Variants of a minibinder against a lytic polysaccharide monooxygenase

The target is AA9 family lytic polysaccharide monooxygenase D from Botryotinia fuckeliana.

Target sequence: HGYVSGIVANGVYTAGWQVSYWYDIINKVPYPQTPGWYEEALDLGFVAPDQYSTSDIICHKNAVNANVSATVAAGGTVQFQWTTWPHNIGPVLTYVANCGGSCSTVNKNNLKWVKIDQSGINFSTQVWATGALMANNNTWTSTVPKTLAAGHYIFRHEIIALHGATTANGAQNYPFCVNIDVTGSGTASPAGVAATSFYKATDPGILFNPYVTLSNYTIPGPALWTG

Starting binder sequence: MKYKDKMKKLEDNQYLIMVTKKELKEHKDEVIEFFDKILEDIEKSDKTEQEKQEMKDELKVYKDLVFKVGIIRLIPLI

The structures and binding effects described here are all computed, and only experiments could confirm them.

What does p.Asp64Glu, in the binder's second helix, do to the starting design? The variant ranks far lower. Asp64 hydrogen-bonds to target Thr84 and rests against it, whereas with glutamate the binder has no reliably predicted placement. The charge is unchanged, so the extra methylene group may be hard to accommodate in this particular sequence. The starting design remains the running best.

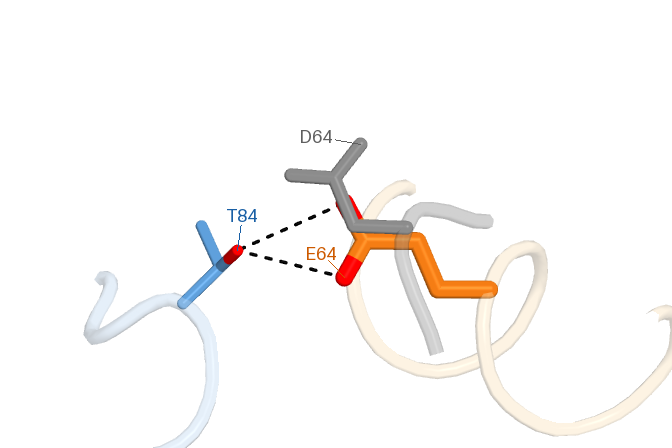
The replacement p.Asp64Glu beside target Thr84, with the old side chain gray, the new one orange and target residues blue. Only one of the repeated predictions is pictured each time, with dashes for its possible hydrogen bonds; the text goes by what most predictions agree on, which may be fewer bonds.

How does p.Glu58Asp, in the same helix, compare? It ranks about the same and is not kept. Like glutamate, aspartate hydrogen-bonds to target His1 and His87 and to the His1 backbone, although it no longer packs against His87. Binder Gln50 gains contact with target Tyr211 and binder Glu54 bonds to His87, while binder Asp64 and Leu65 let go of target Thr84 and Tyr3, respectively. Either acid seems to suit the histidines, and the gains and losses elsewhere may cancel.

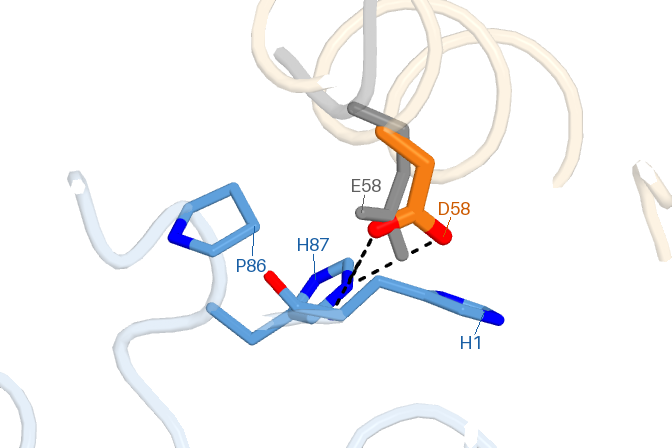
The replacement p.Glu58Asp with target His1, Pro86 and His87.

What follows from p.Asp57Val/p.Glu58Gln/p.Asp64Leu? This is a far poorer predicted binder, and it is set aside. In the running best, Asp57 grazes target Pro86, Glu58 bonds to the target histidines, and Asp64 bonds to target Thr84. With these acids gone from the second helix, the binder's position becomes uncertain. Disrupted hydrogen bonding is a plausible cause, but no single replacement can be blamed.

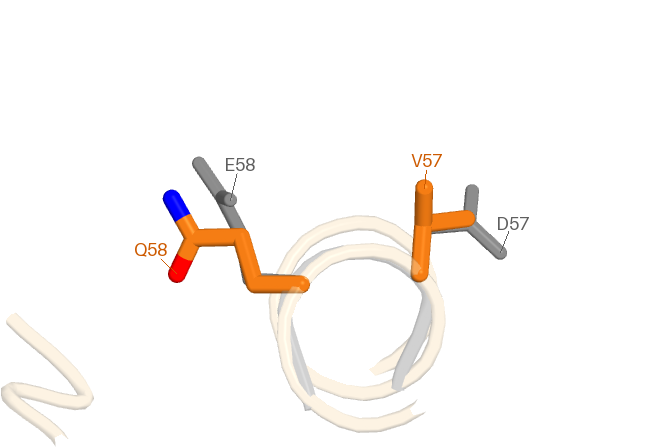
The replacements p.Glu58Gln and p.Asp57Val, with the old binder overlaid on the new pose and no target residue near enough to draw.

Where does p.Thr20Ser/p.Glu43Leu/p.Arg73Ile rank? It comes out roughly level with the running best, which stays in place. In the binder's loops, Ser20 now brushes target Tyr23, and position 73 trades packing against Tyr23 for target Trp22 and Leu42, natural partners for a nonpolar isoleucine. Position 43, in the binder's first helix, has no lasting target contact either way. Binder Lys6 gains a hydrogen bond to Tyr23 while binder Asp64 loses its packing against target Thr84, so the contacts shift without an evident net benefit.

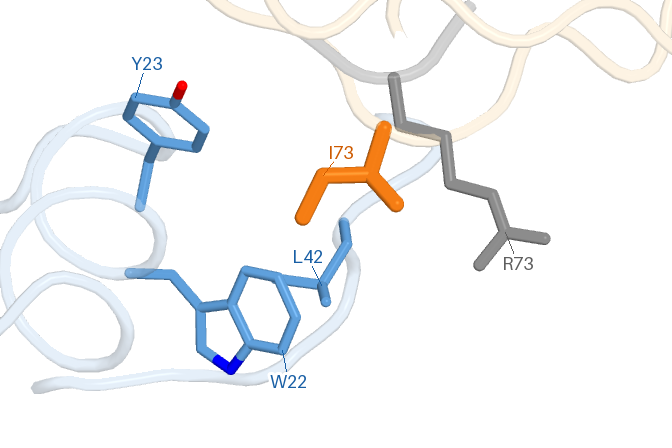
The replacement p.Arg73Ile with target Trp22, Tyr23 and Leu42.

What is the effect of p.Tyr62Asn, in the second helix? It is expected to hurt greatly, so tyrosine stays. Tyr62 hydrogen-bonds to the backbone of target Asp43 and lies against target Leu44, while the asparagine variant yields no dependable model of the complex. Asparagine can also form hydrogen bonds, but it probably lacks the reach and broad packing surface of the aromatic ring.

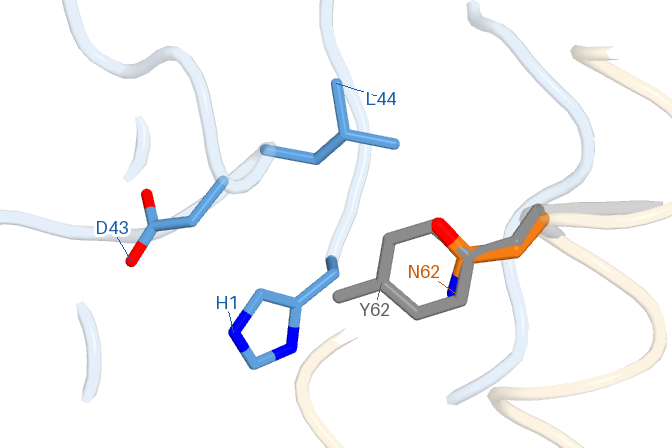
The replacement p.Tyr62Asn with target His1, Asp43 and Leu44.

How does the binder fare with p.Glu58Tyr? It ranks far below the running best, and the replacement is dropped. Glu58 engages target His1 and His87, but with tyrosine no convincing bound arrangement emerges. Since aspartate is tolerated here, the likely requirement is a compact carboxylate that accepts hydrogen bonds, which a bulky neutral ring imitates poorly.

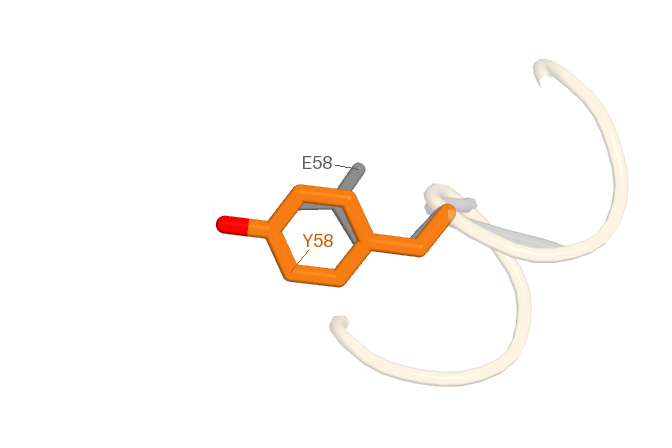
The replacement p.Glu58Tyr, with the old binder superimposed on the new pose and no target residue close enough to show.

What happens with p.Asp64His? The result is a much poorer predicted binder, and the running best is unchanged. Aspartate's bond to target Thr84 gives way to a complex too uncertain to interpret. Histidine is larger and mostly uncharged, and either difference could matter beside the threonine hydroxyl.

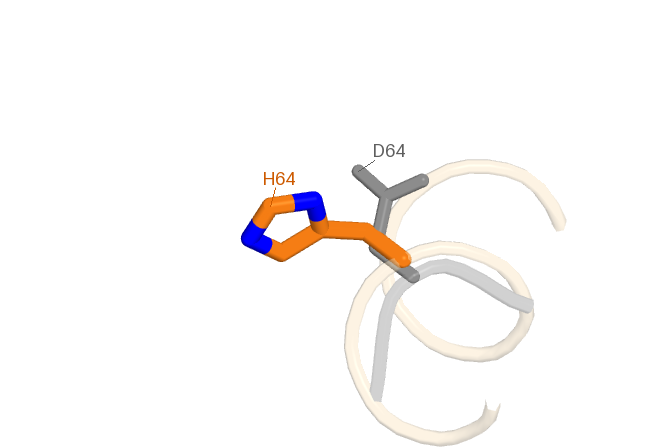
The replacement p.Asp64His, with the old binder laid over the new pose and no target residue within drawing range.

What does p.Leu65Glu do in the second helix? It is expected to help, and this variant becomes the running best. Leu65 packs against target Tyr3 and Leu44. Glutamate preserves that packing and adds a hydrogen bond to Tyr3, while binder Val61 gains contact with target His1. The site appears to suit a side chain whose carbon stem covers nonpolar surface and whose polar tip can meet a tyrosine hydroxyl.

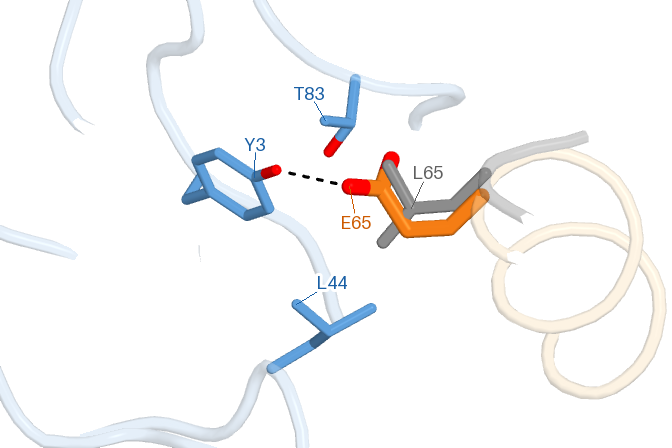
The replacement p.Leu65Glu with target Tyr3, Leu44 and Thr83.

With Glu65 in place, how does p.Glu58Asp/p.Asp64Glu/p.Pro76Asn compare? It ranks higher, and all three replacements are carried forward. Asp58 keeps the hydrogen bonds to target His1 and His87, and Glu64 keeps the bond and packing at target Thr84. In the binder's third strand, Pro76 only skims target His1 and Asp43, whereas Asn76 bonds through its backbone to His1 and packs against Asp43. Removing proline frees a backbone NH and relaxes the chain's geometry, which may allow this closer fit.

Elsewhere, binder Gln50 meets target Tyr211 and binder Glu54 engages His87, while binder Val61 leaves His1 and Thr84. The gain belongs to the combination. Alone in the starting design, Asp58 makes little difference and Glu64 ranks far lower, so a replacement's effect evidently can depend on the surrounding sequence.

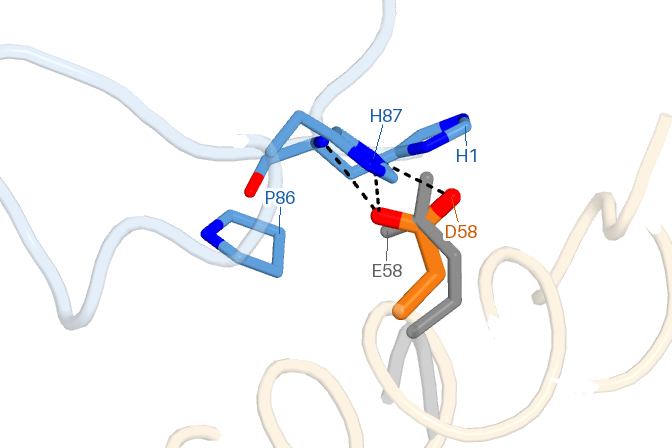
The replacement p.Glu58Asp in the combined variant, with target His1, Pro86 and His87.

What comes of p.Glu64Asp on its own in this running best? The variant ranks lower, so Glu64 is retained. Glutamate bonds to target Thr84 and packs against it, but aspartate makes only glancing contact. The longer acid apparently reaches the threonine better in this setting, reversing the preference seen in the starting design.

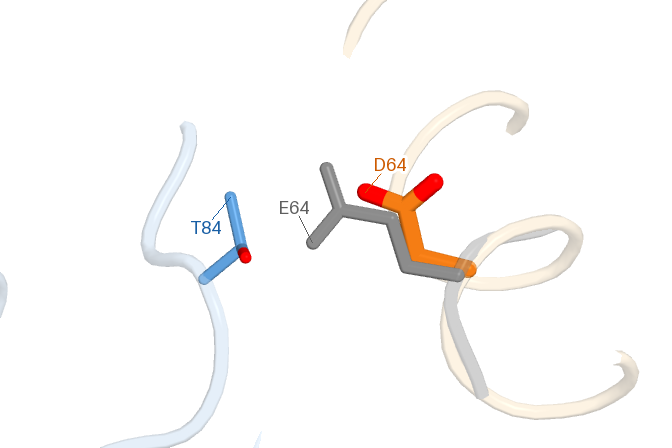
The replacement p.Glu64Asp beside target Thr84.

How does p.Arg73Ile fare by itself? Predicted binding is essentially unchanged, and arginine stays. In the running best, Arg73 lies against target Tyr23 and bonds to it through the binder's backbone. Isoleucine packs against target Leu44 instead, while binder Ile71 gains contact with target Ser20 and binder Ile72 with Tyr23. The loop seems able to redistribute its contacts at little cost.

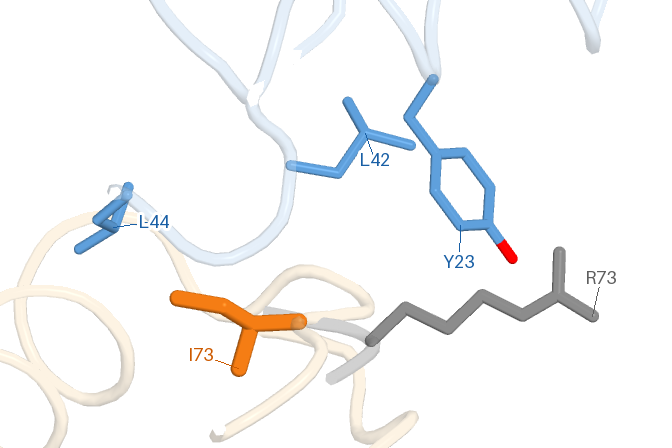
The replacement p.Arg73Ile with target Tyr23, Leu42 and Leu44.

What is the result of p.Gln14Lys/p.Glu64Asp/p.Ile71Lys? It ranks about even with the running best and is not adopted. Position 14, in the binder's second strand, makes no consistent target contact before or after. Lys71 retains isoleucine's packing against target Tyr23 and adds a backbone hydrogen bond to it, contact with target Ser20 and a salt bridge to target Asp24. Asp64 bonds to target Thr84 but no longer packs there, though binder Val61 now does, and binder Glu65 loses its packing against target Tyr3 and Leu44. Lysine may offset the cost of shortening residue 64, but no variant tests it alone.

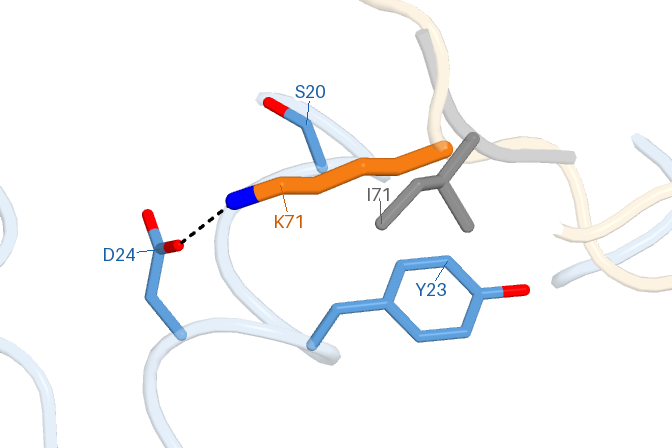
The replacement p.Ile71Lys with target Ser20, Tyr23 and Asp24.

Where does p.Asp57Asn, in the second helix, leave the design? It gives a slightly better predicted binder, which becomes the running best. Asp57 hardly reaches target Pro86, whereas asparagine packs against it and hydrogen-bonds to its backbone. A proline's backbone offers only an acceptor, the carbonyl oxygen, so the small gain plausibly comes from an amide that can donate a hydrogen bond where a carboxylate cannot.

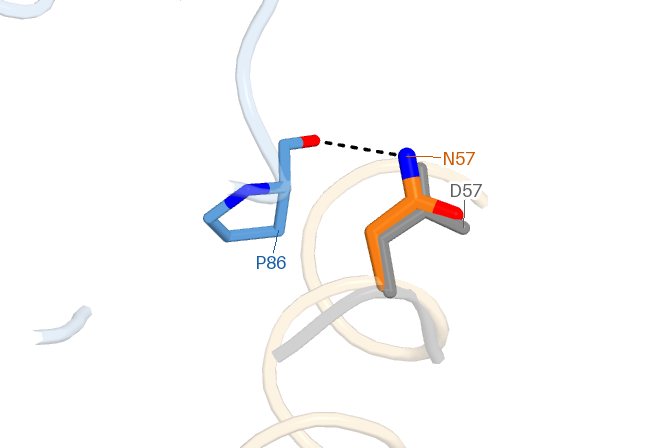
The replacement p.Asp57Asn beside target Pro86.

What does p.Arg73Met do in the binder's loop? It is expected neither to help nor to hurt appreciably, and it is not kept. Methionine preserves the packing and backbone bond to target Tyr23 and also lies against target Trp22. Binder Gln50 gains a bond to the backbone of target His163, and binder Glu65 shifts its packing from target Tyr3 to Thr83, but binder Asn57 loses its hold on target Pro86. These changes may balance out.

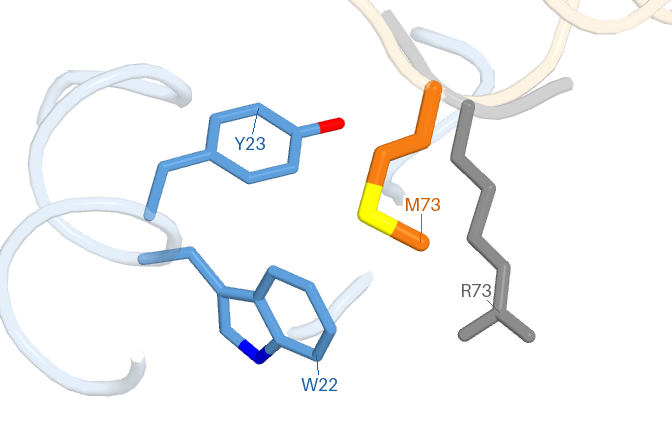
The replacement p.Arg73Met with target Trp22 and Tyr23.

The best design overall carries p.Asp57Asn/p.Glu58Asp/p.Asp64Glu/p.Leu65Glu/p.Pro76Asn. It ranks far higher than the starting design, and its interface is predicted with confidence.

Final binder sequence: MKYKDKMKKLEDNQYLIMVTKKELKEHKDEVIEFFDKILEDIEKSDKTEQEKQEMKNDLKVYKEEVFKVGIIRLINLI

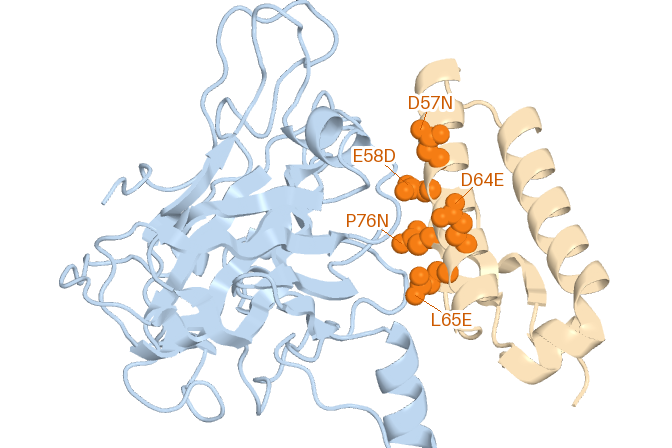
The whole final complex, with the target pale blue, the binder pale orange and side chains that differ from the start shown as orange spheres.

The predictions favor a binder whose second helix matches hydrogen-bonding side chains to the target's loops. That means an acid at binder position 58 for target His1 and His87, tyrosine at 62 for target His1, Asp43 and Leu44, and glutamate at 65 to bond to target Tyr3 while packing against Leu44. Asparagine at binder position 57 adds a little beside target Pro86. At binder position 64, facing target Thr84, the preferred acid depends on context, with glutamate favored once Asp58, Glu65 and Asn76 are present.

Around this core, binder Gln50 meets target Tyr211, binder Glu54 meets target His87 and His163, and binder Asn76 meets target His1 and Asp43, although their separate contributions are untested. The binder loop near target Tyr23 is more permissive, with arginine, isoleucine and methionine ranking alike at position 73. The predictions argue against tyrosine at binder position 58, asparagine at 62, histidine at 64 and removing the acids at 57, 58 and 64 together. They also favor judging the whole interface, since a contact gained in one place often comes with another lost elsewhere.